Mutating a nanobody against ribosomal protein S17

The target is ribosomal protein S17 from sordariomyceta, possibly just one domain of it: MSSQVAKAARRVTHELHGVVVSAGLMQKTVKVRVGGQKWNKIVNKYYADPKHYLVHDPNSSLRTGDVISIVPGWPTSQHKRHVVKHIIAPFGVPIEDRPPVPSLEERITEREAKKATKDERRAAKRQADEEQRQEEKKLELKKKEAKRKAWEEAQQEKA

The starting binder is this nanobody, numbered sequentially along the chain rather than by an antibody scheme: QVQLVETGGGLVQPGGSLRLSCTASGFTFDFGFENWVRQAPGKGLEWLSGIFTDGDGTYYADSVKGRFTISRDNAKNTLYLQMNSLQPDDTAVYFCAKNEFRYNYDSGSFEAKEYWGQGTQVTVSS

Folding the sequences together gives this model.
């Protein structure tokens, strides 16, 4: 729990800017190049240190060439460690002609809705399983009663 | 003020090759992502390839990977697209487009500026 809260807090503070270099058709995932600089203390100079990230694009809003901001994604998404925050500069397709990028609040709301639906299905399954167990118990008691009555009737006929 | 001019289009037979050039005039930022994009008749824009001006990264759409090669001549400020094994469905207007980048230390945000050429027609027919 504390680790989850700490990751959530750091997510808000780690915004990166980069260029979409690959927009896949599957998995709502793009590859983003972040052209960071790295200080080298030995030569007292900055060097280019570009890095690539796999970024979740929930509404398929991104196109190759876009300049975007990204933030860390939800802790359970180990393969996609980042998600798009917003499009800084759209390439080719105007922003108004694209599916909107969901806000943080919208992403949280969707996550909570999915969890609620999953919890409802689990509760319904538990209830159905319990009802089935109760019906099986009733059937077994009926069988025991029928067997006992048959035994009793058989004893009376000998008598 | 910045102008991009494409050249090298034309009519070619299936299986043929063309080399497109895109020359920039005017001065802009040193760093950018330079792209080739095409538009077939009655179709939308299709991104084909991109290259960063710092020489670190070339990227291709799956539809052209292995047939097309993007390159850049920094001394001439010219972007190239070598197109091999051309087929009729490669017929399109080909555009170069440049997305130039600058980090604004005062605002703490990334700035980008987009430029497009006029396009050059490529027709592949027998």
């Amino acid at each position: 729990m504390s680790s989850q809260v700490a990751k959530a807090a750091r997510r808000v503070t780690h915004e990166l800017h980069g260029v979409v270099v690959s927009a896949g058709l599957m998995q709502k995932t793009v590859k983003v190049r972040v052209g960071g600089q790295k200080w080298n203390k030995i030569v007292n100079k900055y060097y280019a240190d570009p890095k690539h990230y796999l970024v979740h694009d929930p509404n398929s809003s991104l196109r190759t060439g876009d300049v975007i901001s990204i933030v860390p994604g939800w802790p359970t998404s180990q393969h996609k460690r980042h998600v798009v925050k917003h499009i800084i500069a759209p390439f080719g397709v105007p922003i108004e002609d694209r599916p909107p990028v969901p806000s943080l609040e919208e992403r949280i709301t969707e996550r909570e809705a999915k969890k609620a639906t999953k919890d409802e299905r689990r509760a319904a399954k538990r209830q159905a399983d319990e009802e089935q167990r109760q019906e099986e118990k009733k059937l077994e008691l009926k069988k025991k009663e029928a067997k006992r009555k048959a035994w009793e009737e058989a004893q009376q006929e000998k008598a | 003020q910045v102008q991009l001019v494409e050249t090298g289009g034309g009519l070619v037979q299936p299986g043929g090759s063309l080399r497109l050039s895109c020359t920039a005039s005017g001065f802009t930022f040193d760093f950018g992502f330079e792209n080739w994009v095409r538009q077939a008749p009655g179709k939308g824009l299709e991104w084909l390839s991109g290259i960063f001006t710092d020489g670190d990264g070339t990227y291709y759409a799956d539809s052209v990977k292995g047939r097309f090669t993007i390159s850049r001549d920094n001394a001439k400020n010219t972007l190239y697209l070598q197109m091999n094994s051309l087929q009729p469905d490669d017929t399109a207007v080909y555009f170069c487009a440049k997305n130039e980048f600058r980090y604004n230390y005062d605002s703490g945000s990334f700035e980008a500026k987009e430029y497009w050429g006029q396009g050059t027609q490529v027709t592949v027919s027998s």

All structures and binding effects here are computed predictions, not measurements.

Q: Do N to G at position 99 and F to Y at position 101, both in the binder's CDR3 loop, make the association less stable?

A: Yes, it is predicted to be far less stable. In the starting design, N99 hydrogen-bonds to the backbone of target G65, and F101 rests against target V19 and V67. The variant cannot be placed reliably. Glycine removes the bonding side chain and tyrosine brings a hydroxyl toward greasy valines, so either could be responsible. The start remains the working design.

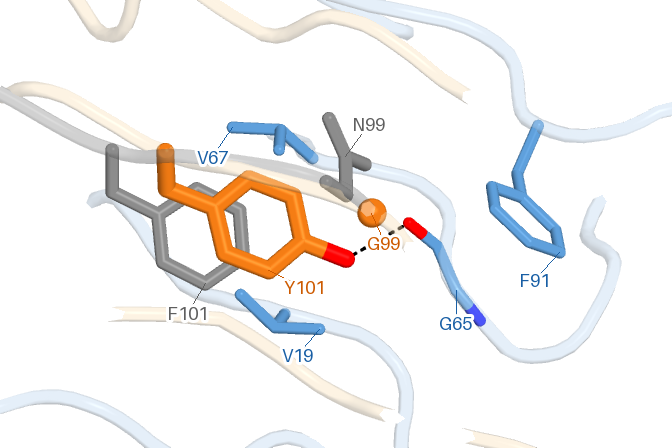
Binder N to G at 99 and F to Y at 101 with target V19, G65, V67 and F91; close-ups show old side chains gray, new ones orange and target residues blue. In every panel, a dashed line is a polar contact in that particular model; the text follows the consensus of the predictions, so the two can differ.

Q: Does F to L at position 52, in CDR2, make the binder hold more tightly or more loosely?

A: Much more loosely, by prediction. Binder F52 lies across target V19, V21 and R33, and with leucine no dependable binding mode emerges. Leucine is still hydrophobic, but may be too small to cover these strand residues as the flat ring does.

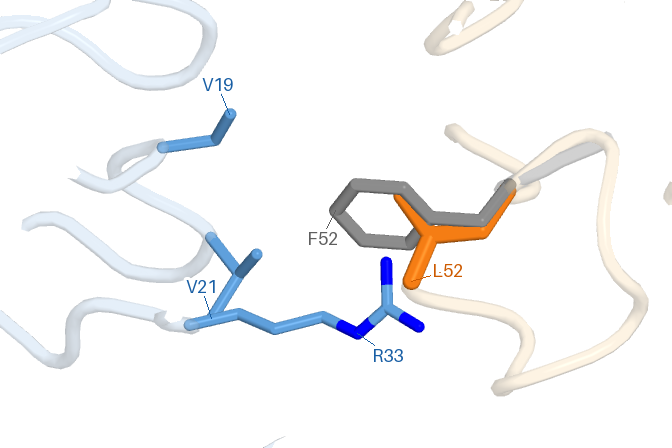
Binder F to L at 52, overlaid on the earlier pose, with target V19, V21 and R33.

Q: In which direction does F to Y at position 52 push binding?

A: Sharply downward in the prediction. The ring survives, yet the binder again has no clear placement. Tyrosine adds only a hydroxyl, which suggests that the spot beside target V19 and V21 tolerates extra length or polarity poorly.

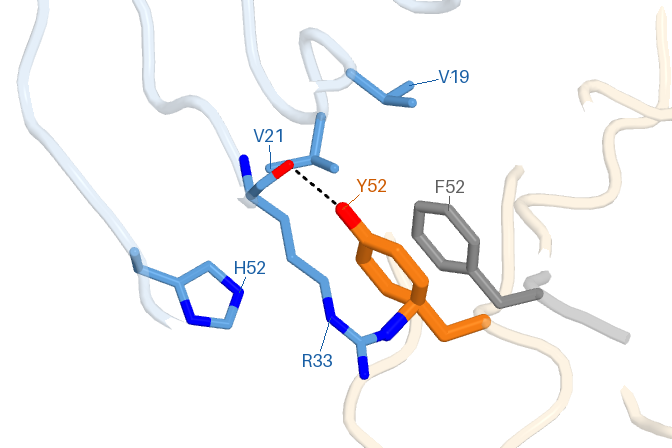
Binder F to Y at 52 with target V19, V21, R33 and H52.

Q: Would F to N at position 31, in CDR1, and F to L at position 110, in CDR3, leave binding any different?

A: Yes, it is predicted to be stronger. Binder F31 only grazes target R33, and N31 makes no lasting contact. L110 sits against target H17 and V67, just as F110 does. Neither ring appears necessary, but the contacts do not explain the gain or assign it to either mutation. Both enter the working design.

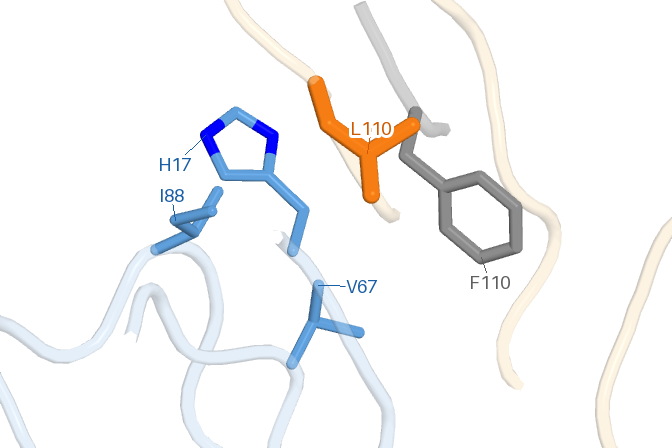
Binder F to L at 110 with target H17, V67 and I88.

Q: Do A to I at position 97 and G to Y at position 108, both in CDR3, destabilize the complex?

A: Yes, predicted stability falls a long way. The small binder A97 touches target F91, while G108 has no steady partner. The variant finds no convincing pose. Isoleucine may crowd F91, or the loop may need glycine's flexibility.

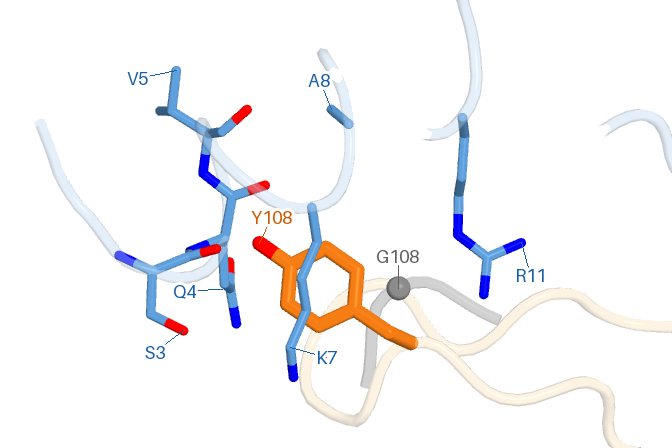
Binder G to Y at 108, overlaid on the earlier pose, with target residues including Q4, K7 and R11.

Q: Is the grip tighter or looser with Y to H at position 59, in CDR2?

A: Looser, as modelled. Binder Y59 leans on target V21 and hydrogen-bonds to target H52. Histidine keeps the V21 contact but loses the bond, probably because it cannot reach as far as the tyrosine hydroxyl.

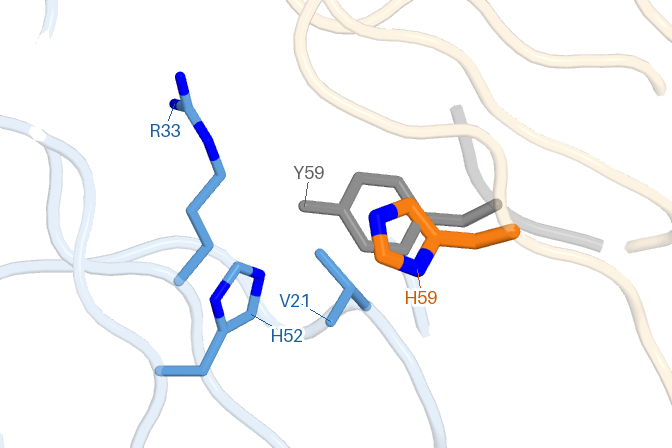
Binder Y to H at 59 with target V21, R33 and H52.

Q: Which way do A to T at position 97 and E to D at position 114, both in CDR3, move binding?

A: Steeply downward, according to the prediction. Both original residues touch target F91, and E114 also hydrogen-bonds to the backbone of target G92. The variant's placement is uncertain. Branched threonine might fit poorly, or the shorter aspartate might fall short of G92.

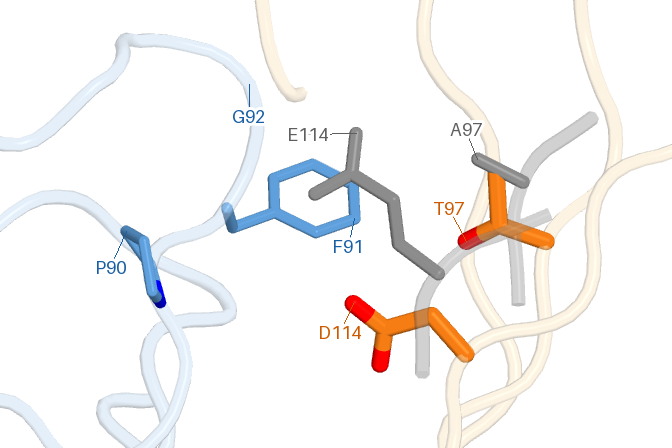
Binder A to T at 97 and E to D at 114 with target P90, F91 and G92.

Q: Does N to G at position 99, on its own, make the association less stable?

A: Yes, the computed association is weaker. In the working design, N99 bonds to the backbone of target G65 and also touches target F91, and glycine does neither. The drop is milder than when F to Y at 101 came with it, hinting that the tyrosine has its own cost, although the working design has changed in between.

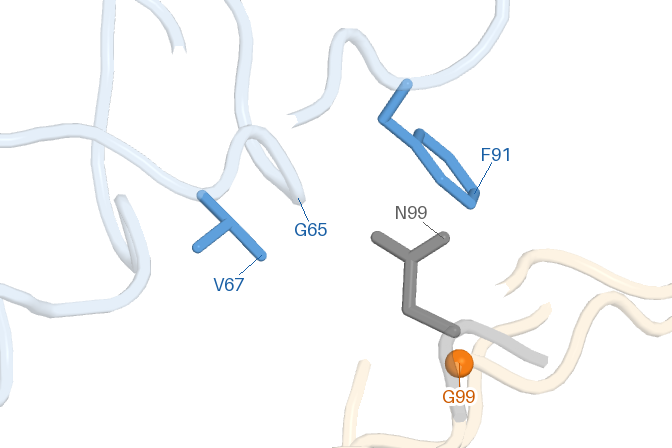
Binder N to G at 99 with target G65, V67 and F91.

Q: With S to G at position 107 and S to F at position 109, in CDR3, does the binder hold more tightly or more loosely?

A: Neither; it is expected to bind about as well. The serines have no steady target contact, nor does G107. F109 settles against target H17, V67 and I88 and makes a backbone hydrogen bond to H17, but binder L110 loses touch with V67. The changes may simply offset each other, and the working design stays as it is.

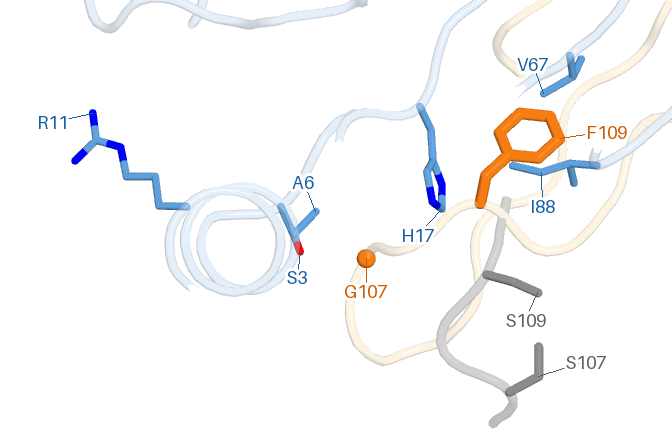
Binder S to G at 107 and S to F at 109 with target residues including H17, V67 and I88.

Q: In which direction do Y to E at position 59 and G to K at position 108 push binding?

A: Far downward, by prediction, with no trustworthy pose. Glutamate puts a charge where the binder's ring meets target V21 and H52, a plausible cause. Lysine replaces a glycine with no steady contact, but could still disturb the loop.

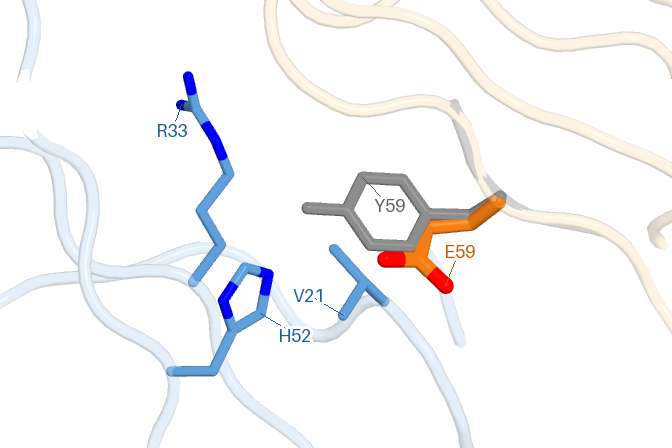
Binder Y to E at 59, overlaid on the earlier pose, with target V21, R33 and H52.

Q: Would Y to F at position 59 and N to S at position 99 change how the binder holds on?

A: Yes, it is predicted to bind more weakly. Binder F59 still meets target V21 but has no hydroxyl for target H52. Binder S99 loses the bond to target G65 and only brushes target F91. Either loss could account for the result.

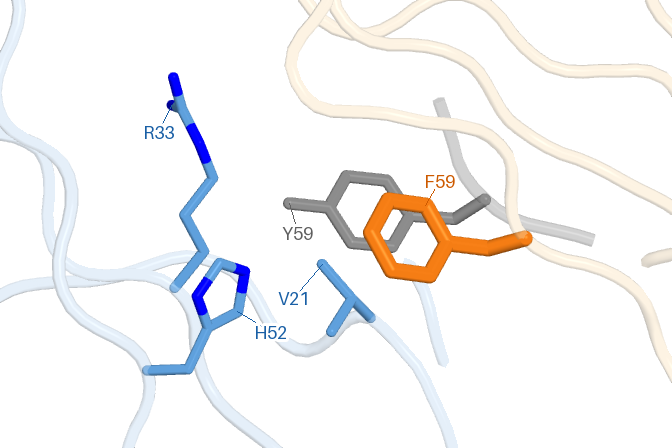
Binder Y to F at 59 with target V21, R33 and H52.

Q: Does G to D at position 55, in CDR2, make the association less stable?

A: No, it is predicted to become more stable. The glycine makes no lasting contact, whereas aspartate forms a salt bridge with target R33 and rests against target A48. Binder D54 already pairs with that arginine, whose broad, positively charged tip can engage neighbouring carboxylates together. The added attraction probably explains the gain, and D55 joins the working design.

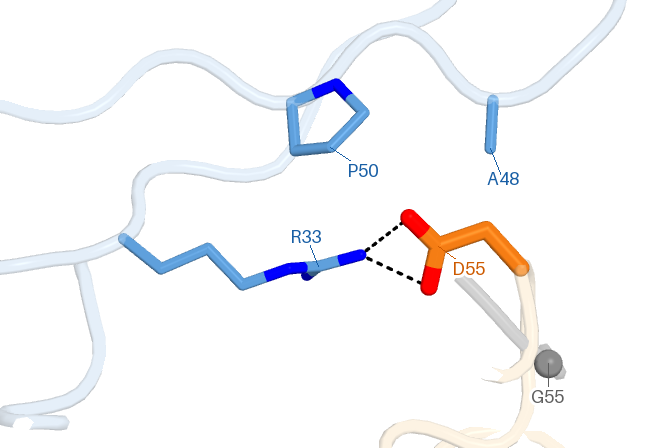
Binder G to D at 55 with target R33, A48 and P50.

Q: Do G to N at position 108 and S to Y at position 109 tighten or loosen binding?

A: Neither; modelled binding is about the same. Binder N108 now skims target H17, and Y109 lies against that histidine where serine only grazed it. The extra contact brings no evident benefit, so neither mutation is kept.

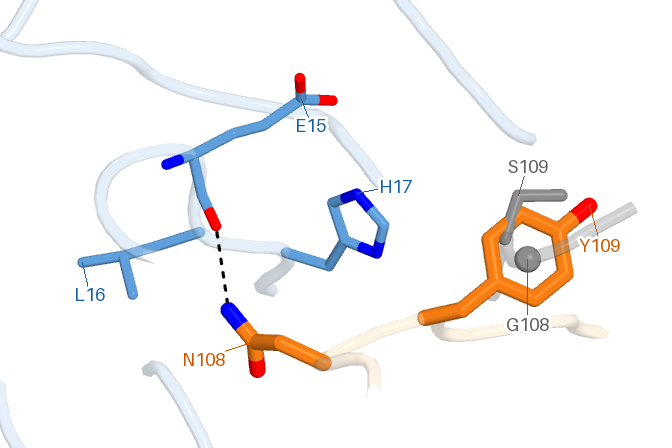
Binder G to N at 108 and S to Y at 109 with target E15, L16 and H17.

Q: Which way do A to D at position 97 and E to M at position 114 push binding?

A: Downward, in the prediction. Both new side chains still touch target F91, but methionine cannot make glutamate's bond to target G92. Elsewhere, binder W47 gains contact with F91 while binder N35 loses it, and binder N99 lets go of target G65. The lost bonds, or a charge beside the greasy ring, could be to blame.

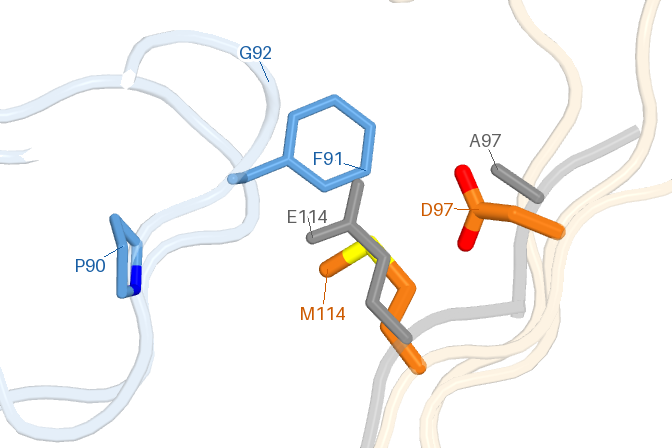
Binder A to D at 97 and E to M at 114 with target P90, F91 and G92.

Q: Would N to I at position 35, in CDR1, make any difference to binding?

A: Yes, computed binding is weaker. Asparagine and isoleucine both sit against target F91, so the contacts do not explain the loss. A greasier side chain is not automatically a better neighbour for an aromatic ring.

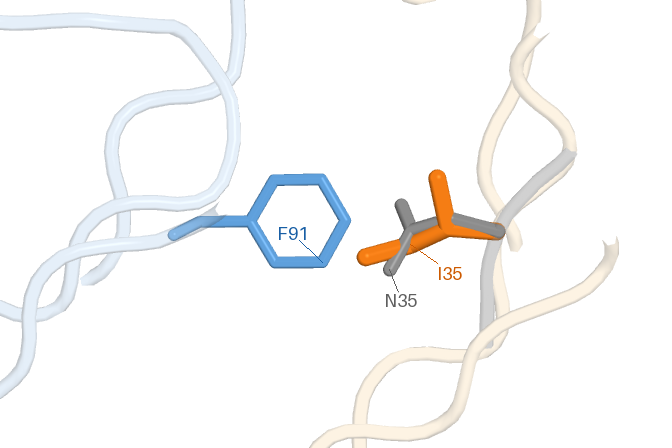
Binder N to I at 35 with target F91.

Q: Does N to L at position 99 make the complex less stable?

A: No, predicted stability is about the same. Leucine presses against target G65 and F91 without asparagine's hydrogen bond, and binder E114 also loses its bond to target G92. Since glycine here fares worse, filling the space may matter more than the bond itself. The working design keeps N99.

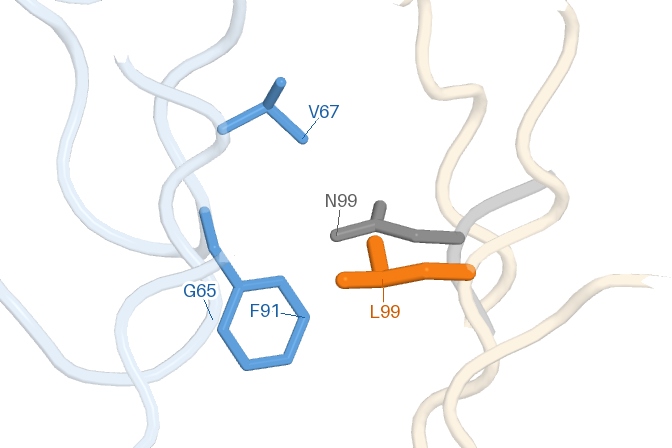
Binder N to L at 99 with target G65, V67 and F91.

Q: Does F to E at position 33, in CDR1, give a tighter or a looser binder?

A: A far looser one, as predicted. Binder F33 covers target V19 and G65, and the variant settles into no reliable position. Burying glutamate there would probably strip water from its charge without offering a partner in return.

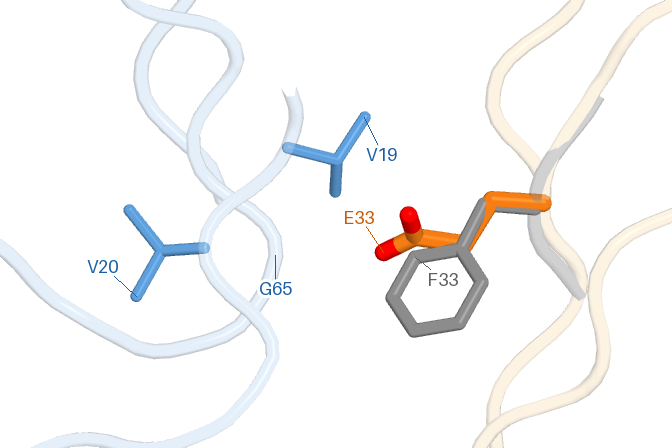
Binder F to E at 33, overlaid on the earlier pose, with target V19, V20 and G65.

Q: Would S to Y at position 107 leave the binder binding any differently?

A: No, essentially no differently in the prediction. Neither side chain makes steady contact with the target, so the larger ring seems to add nothing. It is not carried forward.

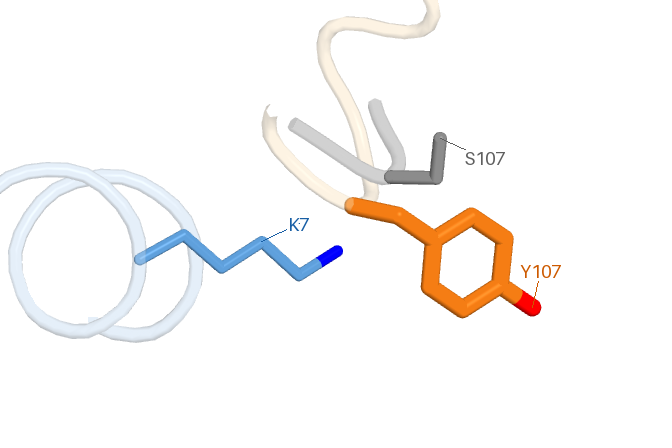
Binder S to Y at 107, with the old binder overlaid on the new pose, and target K7.

The best design overall carries F to N at position 31, G to D at position 55 and F to L at position 110. It is predicted to bind far better than the start, with moderate confidence in the modelled interface.

Its sequence is: QVQLVETGGGLVQPGGSLRLSCTASGFTFDNGFENWVRQAPGKGLEWLSGIFTDDDGTYYADSVKGRFTISRDNAKNTLYLQMNSLQPDDTAVYFCAKNEFRYNYDSGSLEAKEYWGQGTQVTVSS

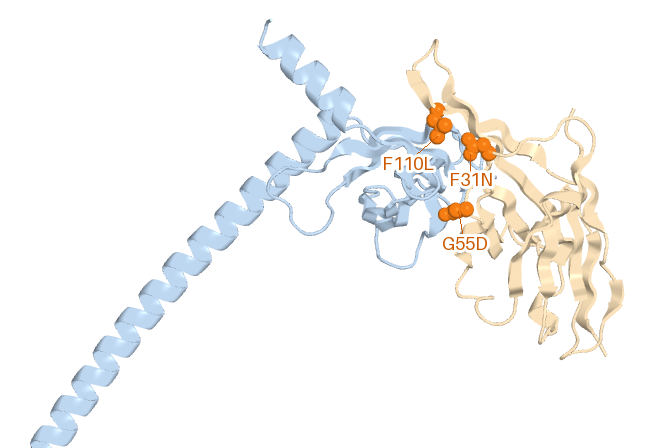
The whole final complex, with the target pale blue, the binder pale orange and side chains that differ from the start as orange spheres.

On the target's strands, the predictions favor nonpolar cover for V19, V21 and V67. That means phenylalanine at binder positions 33 and 52, and probably at 101, while leucine suffices at 110. Position 52 is especially particular, accepting neither leucine nor tyrosine, and glutamate at 33 is best avoided. Beside this patch they favor specific polar partners: tyrosine at binder 59 to reach target H52, and aspartates at binder 54 and 55 to pair with target R33.

Around the target's loop residue F91, they favor keeping binder N35, A97 and E114, alongside the untested framework residues V37 and W116. Isoleucine at 35 is disfavored, and the case for a small residue at 97 and glutamate at 114 rests on paired mutations only. Binder position 99 appears to need enough side chain to reach target G65 and F91, as asparagine and leucine do. Adding aromatic bulk at binder positions 107 to 109 earns no predicted gain in the variants tried, even where it creates new contacts.